# Fitting a helical minibinder to a cyanobacterial NTR domain

A site that mixes basic side chains, small polar groups and an exposed methionine poses a chemical problem. A binder must cover the nonpolar surface to exclude water, yet supply partners for any charges it brings out of solvent. Such a site occurs on an NTR domain-containing protein from Microcoleaceae, approached here with an 84-residue minibinder.

Target sequence: MPPTRPAYACSCVRQSVPNQALADATVVFSGQVTNIGQVKGRLNITFRVDEQWKGDSAQSLVIQTAATTAMCGYPFEVGQTYLVYANRRQGRLQTNQCSRTTLLSQAAEDLSVLSKDIPCKGWKAES

Starting binder sequence: DERRLYREFVEELARAYLAAKARNGSLSYDEFVRTIAPRVARRMSPRQAGSHLLSNANSPELIAAAFPGVWDDFFDAVDRLEAQ

The two are predicted to dock like this:
Amino acid sequence: MPPTRPAYACSCVRQSVPNQALADATVVFSGQVTNIGQVKGRLNITFRVDEQWKGDSAQSLVIQTAATTAMCGYPFEVGQTYLVYANRRQGRLQTNQCSRTTLLSQAAEDLSVLSKDIPCKGWKAES
Amino acid sequence: DERRLYREFVEELARAYLAAKARNGSLSYDEFVRTIAPRVARRMSPRQAGSHLLSNANSPELIAAAFPGVWDDFFDAVDRLEAQ
């Protein structure tokens, strides 16, 4: 009888704390998923960016993740809003289940840390 | 060295996937990583590949734990091999 298991979680030893995750990431942002396309074993997740804490300012970003959770892909849903930590790998921005990427509604701890570490950008840029 | 052995392991995973996909066009990535990828890891055990981590890699989770980023490198290798 094969062993019964819950859905695979990647064997992530530990998630980084928010400050370390911010330091390691190429981009950190919140945004709503507007499209999910599949290219072979990867998904191209298109976000409308709402807020950004790291990376060049953008209105839209495409983040890749593996198409199956067995390969650590993050299961995004169209219309939902996420806090995303993404790293550039081989010229592509990607994220996975081992990152701190999560639903924005579940990211209060991260948002508290992120708001303290990033001054209001552009507030005094009216000169 | 370990870097060369890792690249060989990723290459073998990609070749095993493409060969299995050719035999079974309905093969999913999920099925591949659960059934075939662990066999590749066992085949490339420390006696063959010099890495003891592969001898205990009985699941996609354990393979990813041993080699963070392996599945992204796997996809890149599959893309490269298909372009040949």

All structures, and every gain, loss or tie reported here, are computational estimates rather than measurements.

Initially, binder Tyr29 and Val33 on helix 2 join Trp71, Phe74 and Phe75 on helix 4 around target Met71. Binder Asp30 hydrogen-bonds to target Thr68, and the acidic residues of helix 4 form salt bridges with target Lys40, Arg42, Arg89 and Arg92. Each mutant is made from, and compared with, the best binder so far, called the incumbent.

## W71F+D72S+D76Y

With W71F+D72S+D76Y, predicted binding deteriorates versus the starting design. The mutant has no reliable docked arrangement. These helix 4 mutations shrink the ring against target Met71, remove a carboxylate beside target Arg89 and Gln94, and eliminate the charge paired with target Arg42 and Arg92. Any of these could be responsible.

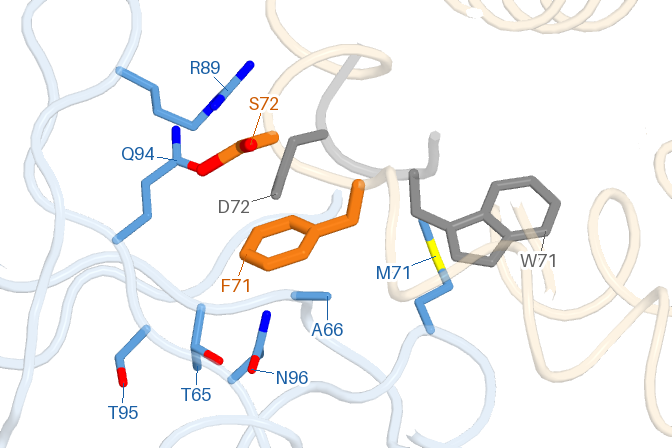
W71F and D72S are shown near target Met71, Arg89 and Gln94, with old side chains gray, new ones orange and target residues blue. In every panel, a dashed line is a polar contact in that particular model; a bond that most other predictions lack is treated as absent in the text.

## S59A

Introduced into the binder, S59A gives an improved predicted affinity and is carried forward. Neither serine nor alanine at this loop position touches the target consistently. Nearby, however, binder Glu61 gains a backbone-to-backbone hydrogen bond with target Ser11, suggesting an indirect effect on how helix 3 sits.

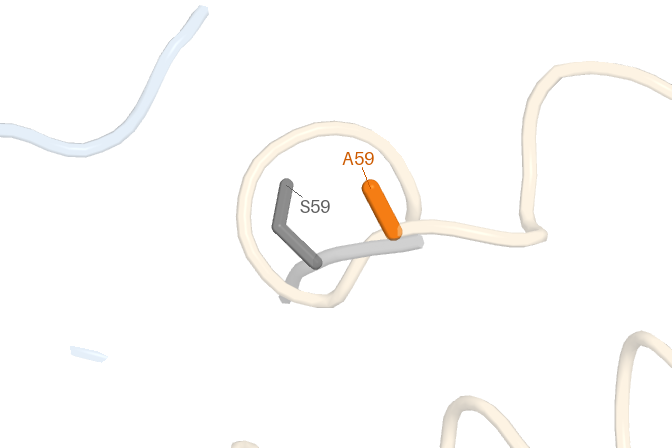
S59A is shown with the old binder superimposed on the new pose and no target residue near enough to draw.

## F75L

The F75L mutant is predicted to bind more strongly than the incumbent, and replaces it. On helix 4, phenylalanine reaches target Gly41, Arg42, Ala66 and Met71; leucine retains only Gly41 and Arg42. The binder shifts, giving up the new bond to target Ser11, while its Trp71 gains a hydrogen bond to the backbone of target Gly41. A smaller hydrophobic side chain may let its neighbors settle more favorably.

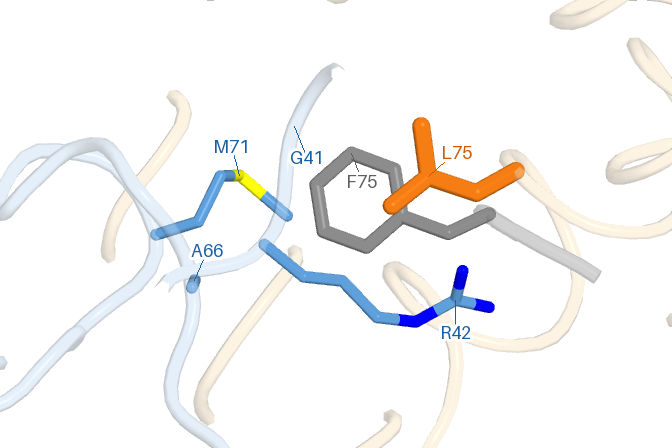
F75L is shown with target Gly41, Arg42, Ala66 and Met71.

## D30S+E61Q+A65L+D73E

For D30S+E61Q+A65L+D73E, the prediction is greatly reduced binding. No dependable pose emerges. Binder Asp30 had bonded to target Thr68 and Asp73 to target Arg89, whereas binder Glu61 and Ala65 only grazed the loop around target Ser11. Disturbing the polar pairs is a plausible cause, but the mutations cannot be separated.

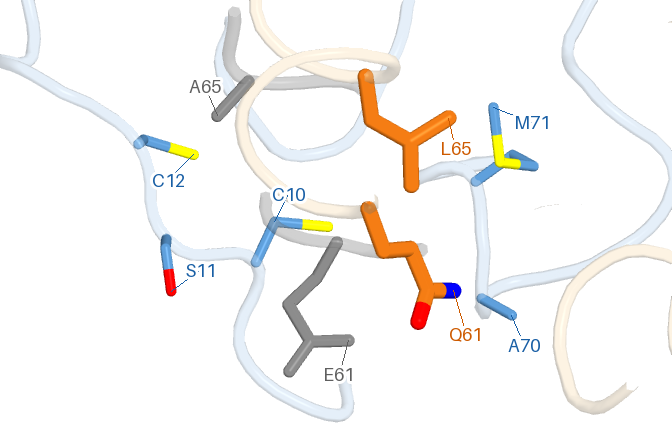
E61Q and A65L, overlaid on the earlier pose, are shown near target Cys10, Ser11, Cys12, Ala70 and Met71.

## D76K

Computed affinity following D76K turns out lower. The helix 4 aspartate forms salt bridges with target Arg42 and Arg92, while lysine merely rests against target Gln90. Binder Trp71 also loses its hydrogen bond. The charge reversal probably replaces attraction with repulsion in this basic patch.

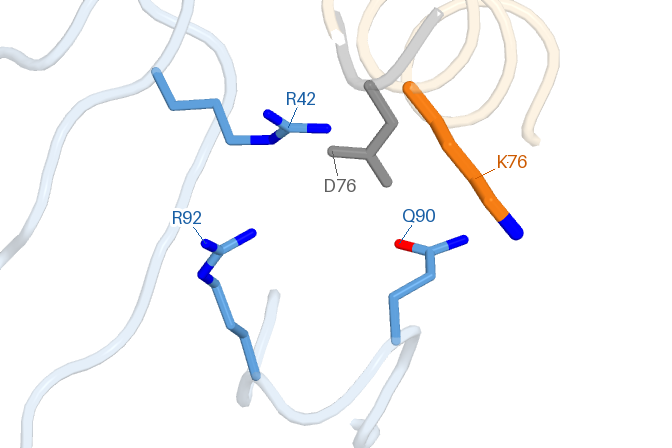
D76K is shown with target Arg42, Gln90 and Arg92.

## Y29M+D73Y+L75I+E82Q

With Y29M+D73Y+L75I+E82Q, predicted binding deteriorates sharply. The complex cannot be modelled with confidence. The mutations neutralize the partners of target Arg89 and Lys40 and reshape both binder residues 29 and 75 beside target Gly41, so electrostatics and fit may suffer together.

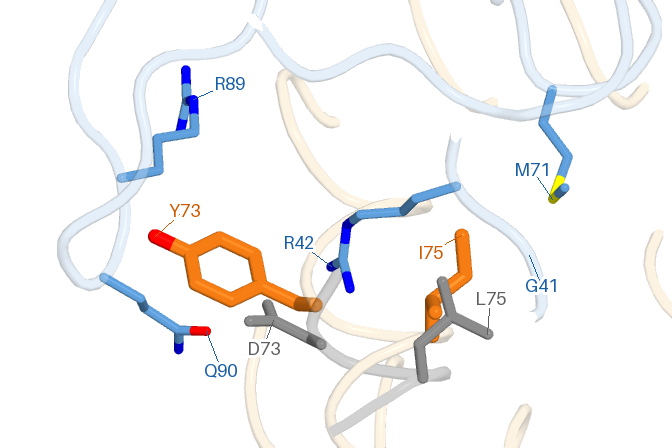
L75I and D73Y are shown with target Gly41, Arg42, Met71, Arg89 and Gln90.

## W71I

Introduced into the binder, W71I severely compromises predicted affinity. Tryptophan contacts target Ala66 and Met71 and hydrogen-bonds to the backbone of target Gly41. Isoleucine keeps only the methionine contact, and the pose shifts. It lacks both the broad face and the NH donor of the indole ring, and either may matter.

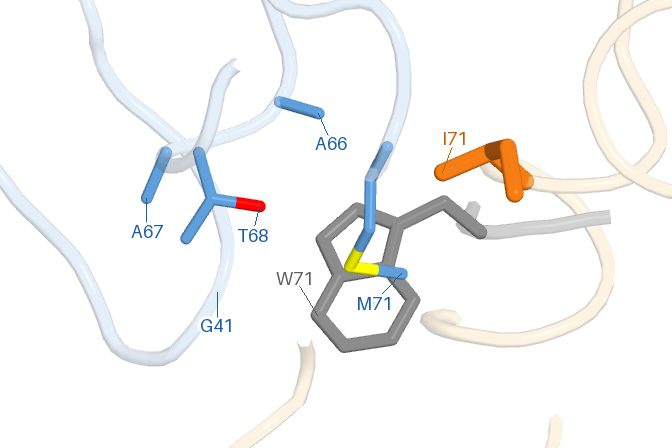
W71I is shown with target Gly41, Ala66, Thr68 and Met71.

## V33F

The V33F mutant is predicted to bind far less strongly than the incumbent. Both side chains touch target Met71 from helix 2, and the only loss is between binder Tyr29 and target Lys40. The contacts hardly explain so large a decline, although the ring may crowd a space suited to valine.

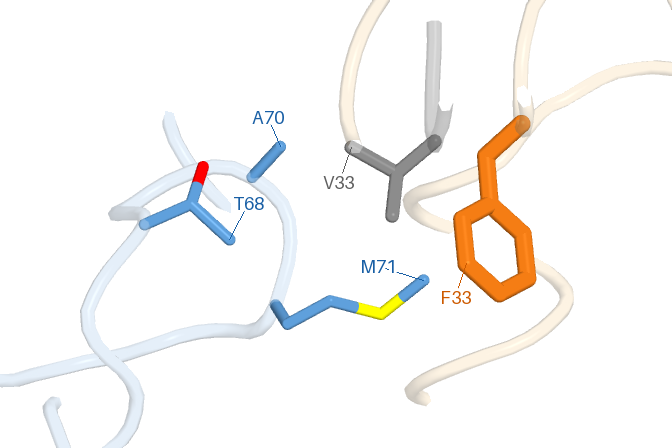
V33F is shown with target Thr68, Ala70 and Met71.

## L75E

For L75E, the prediction is much weaker binding. Leucine lies against target Gly41 and Arg42, but the glutamate mutant has no credible pose. Although an arginine is close, the position borders the hydrophobic cluster, where stripping water from a carboxylate probably costs more than ion pairing returns.

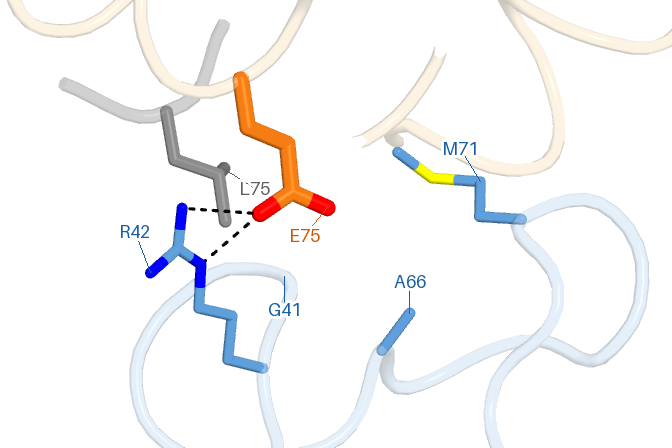
L75E is shown with target Gly41, Arg42, Ala66 and Met71.

## W71L

Computed affinity following W71L turns out far lower. No trustworthy arrangement replaces the tryptophan's contacts with target Gly41, Ala66 and Met71. Leucine and isoleucine branch differently yet both fare badly, suggesting that hydrophobicity alone is insufficient here.

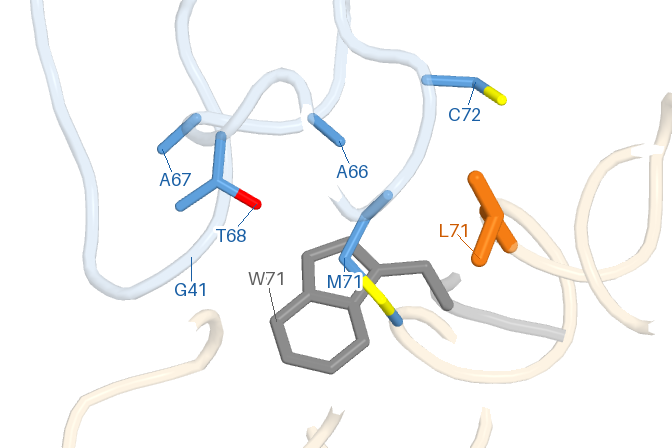
W71L is shown with target Gly41, Ala66, Thr68 and Met71.

## Y29R

With Y29R, predicted binding deteriorates greatly. Tyrosine lies against target Lys40 and Gly41, whereas arginine appears in a different pose, touching target Ser11 and bonding to it backbone to backbone. A cation may be unwelcome beside the lysine, and it also forfeits the ring's flat surface.

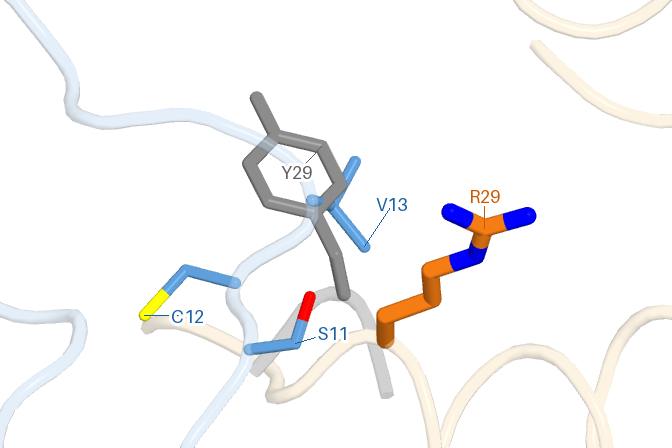
Y29R is shown near target Ser11, Cys12 and Val13, with the old binder superimposed on the new pose.

## Y29N+R34I+D72T

Introduced together, Y29N+R34I+D72T gives a severely compromised predicted affinity. The binder's placement becomes uncertain. The mutant lacks the ring beside target Gly41 and the Asp72 carboxylate that, in the incumbent, pairs with target Arg42. Binder Arg34 had only brushed target Ala70, making the other mutations likelier, though unproven, causes.

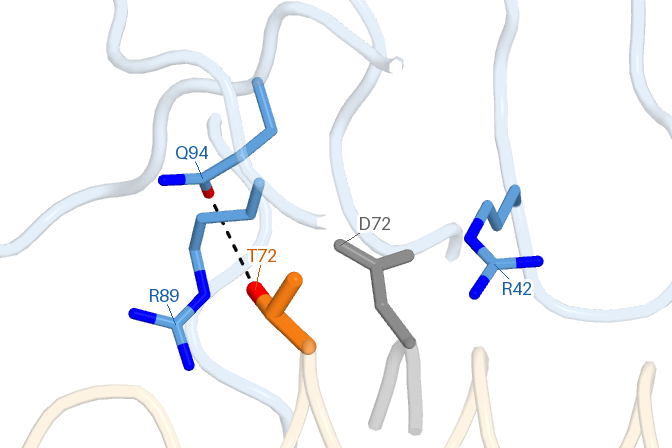
D72T is shown with target Arg42, Arg89 and Gln94.

## L75V

The L75V mutant is predicted to bind less strongly than the incumbent. Valine still touches target Gly41 and Arg42, and binder Tyr29 even gains a hydrogen bond to the Gly41 backbone, so lost contacts are not the explanation. Valine is shorter and favors helices less than leucine does. Together with phenylalanine and glutamate, it suggests a preference for a medium-sized nonpolar residue.

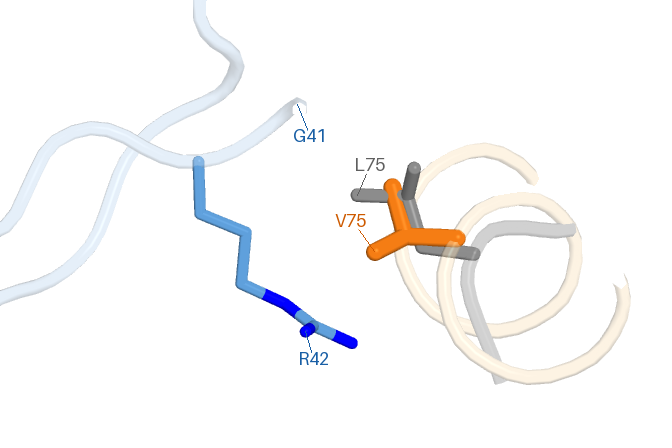
L75V is shown with target Gly41 and Arg42.

## R34K

For R34K, the prediction is essentially unchanged binding, and the incumbent stays. Lysine on helix 2 makes firmer contact with target Ala70 than arginine does. The exchange preserves charge at the interface margin, which may explain why it matters so little.

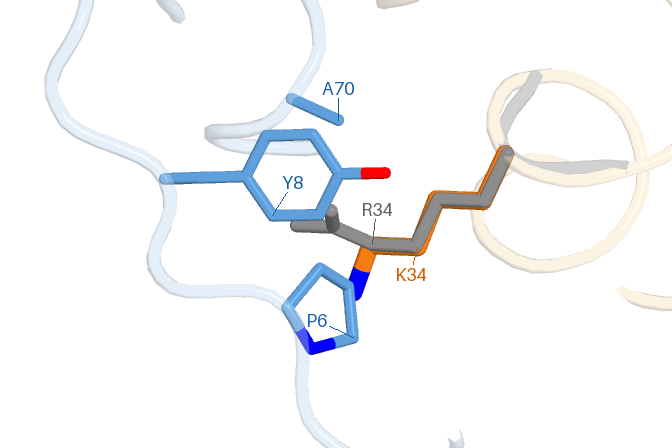
R34K is shown near target Pro6, Tyr8 and Ala70, with the old binder superimposed on the new pose.

## N56D+A57L+L62E+A65R

Computed affinity following N56D+A57L+L62E+A65R turns out higher, and this mutant becomes the incumbent. On helix 3, Arg65 contacts and hydrogen-bonds to target Ser11, which alanine scarcely reached. Binder Asp56 and Leu57, in the preceding loop, and Glu62 make no lasting target contact.

The pose shifts, bringing binder Tyr29 and Phe74 against target Met71 and binder Leu75 against target Ala66. Binder Trp71 loses its hydrogen bond, so that bond appears dispensable in this pose. Arg65 is an attractive explanation for the gain, but no mutant isolates it.

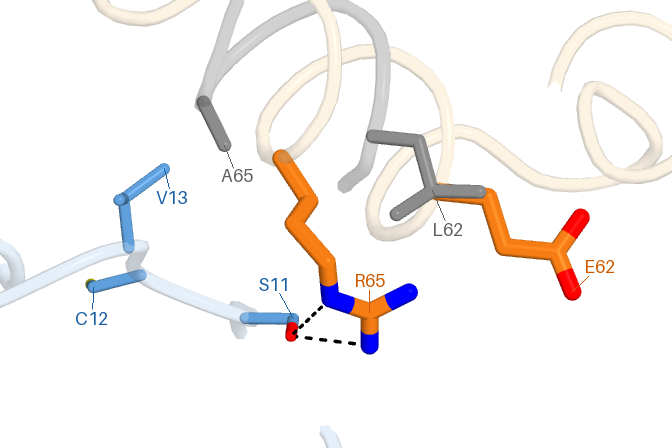
A65R and L62E are shown with target Ser11, Cys12 and Val13.

## Y6R+D30E+A59S

With Y6R+D30E+A59S, predicted binding improves over the incumbent, and all three mutations are kept. Glu30 preserves the hydrogen bond to target Thr68 with a longer side chain, while binder positions 6, on helix 1, and 59 remain without steady contact. The contacts do not account for the gain. The return of Ser59 shows that the earlier alanine is not required in this background.

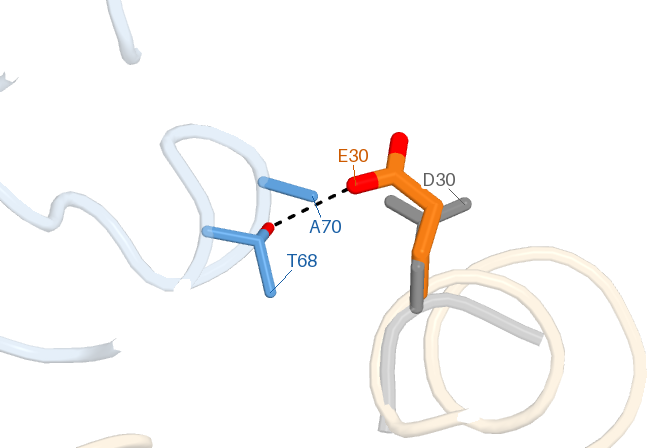
D30E is shown with target Thr68 and Ala70.

## D72Q

Introduced into the binder, D72Q gives a compromised predicted affinity. Both aspartate and glutamine lie against target Arg89. A negative charge near the target's arginines may therefore help even without a defined salt bridge, although glutamine's extra length could also contribute.

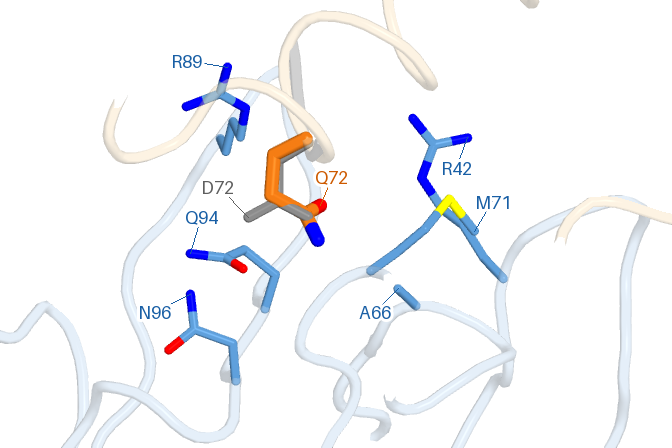
D72Q is shown with target Arg42, Arg89, Gln94 and Asn96.

## Y29W+P60V+E61S+D73E

The Y29W+P60V+E61S+D73E mutant is predicted to bind far less strongly than the incumbent. Trp29 adds target Lys40 to the tyrosine's contacts with Gly41 and Met71. However, Val60 only skims target Ala70, where proline sat firmly, and Glu73 loses the salt bridge to target Arg89. Binder position 61 remains marginal. The lost pairing may contribute, but no single mutation can be blamed.

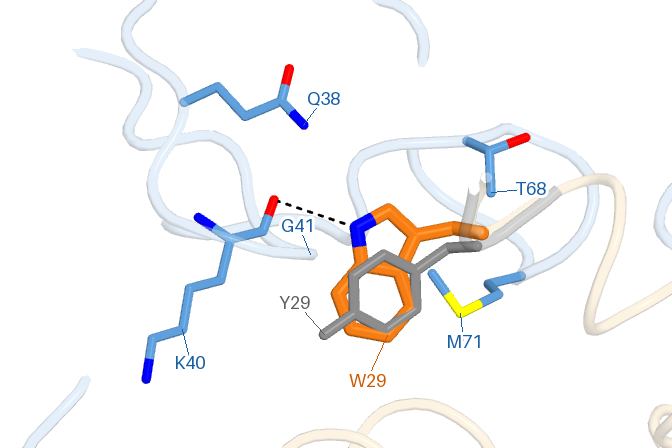
Y29W is shown with target Gln38, Lys40, Gly41, Thr68 and Met71.

## The resulting design

The best design overall is Y6R+D30E+N56D+A57L+L62E+A65R+F75L relative to the start. Its predicted binding is far better, and its interface is modelled with confidence.

Final binder sequence: DERRLRREFVEELARAYLAAKARNGSLSYEEFVRTIAPRVARRMSPRQAGSHLLSDLNSPEEIARAFPGVWDDFLDAVDRLEAQ

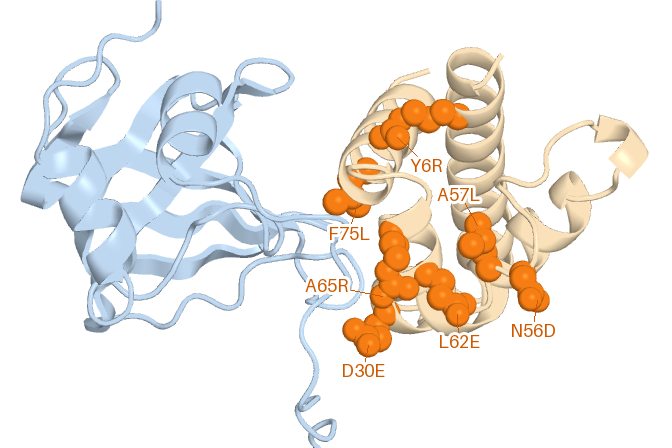
The whole final complex is shown with the target pale blue, the binder pale orange and side chains that differ from the start as orange spheres.

## What this target asks of a binder

The predictions favor a closely fitted nonpolar cluster around target Met71, built from binder Tyr29, Val33, Trp71, Phe74 and Leu75. Size matters at these positions: a large indole is preferred at 71, a compact side chain at 33, and leucine over phenylalanine or valine at 75. Tyrosine at 29 also covers target Gly41, and no mutant replacing it improves predicted binding.

Beside this cluster, the predictions favor an acidic face on helix 4. Binder Asp72, Asp73, Asp76, Asp79 and Glu82 meet target Lys40, Arg42 and Arg89, with single mutations supporting the aspartates at 72 and 76. At the rim, the best design places Glu30 against target Thr68, Pro60 against target Ala70 and Arg65 against target Ser11, though their individual contributions remain untested.

The changes to avoid, on these predictions, are a positive charge at binder position 29 or 76, loss of the acid at 72, a carboxylate at 75, a bulky ring at 33 and an aliphatic substitute for Trp71.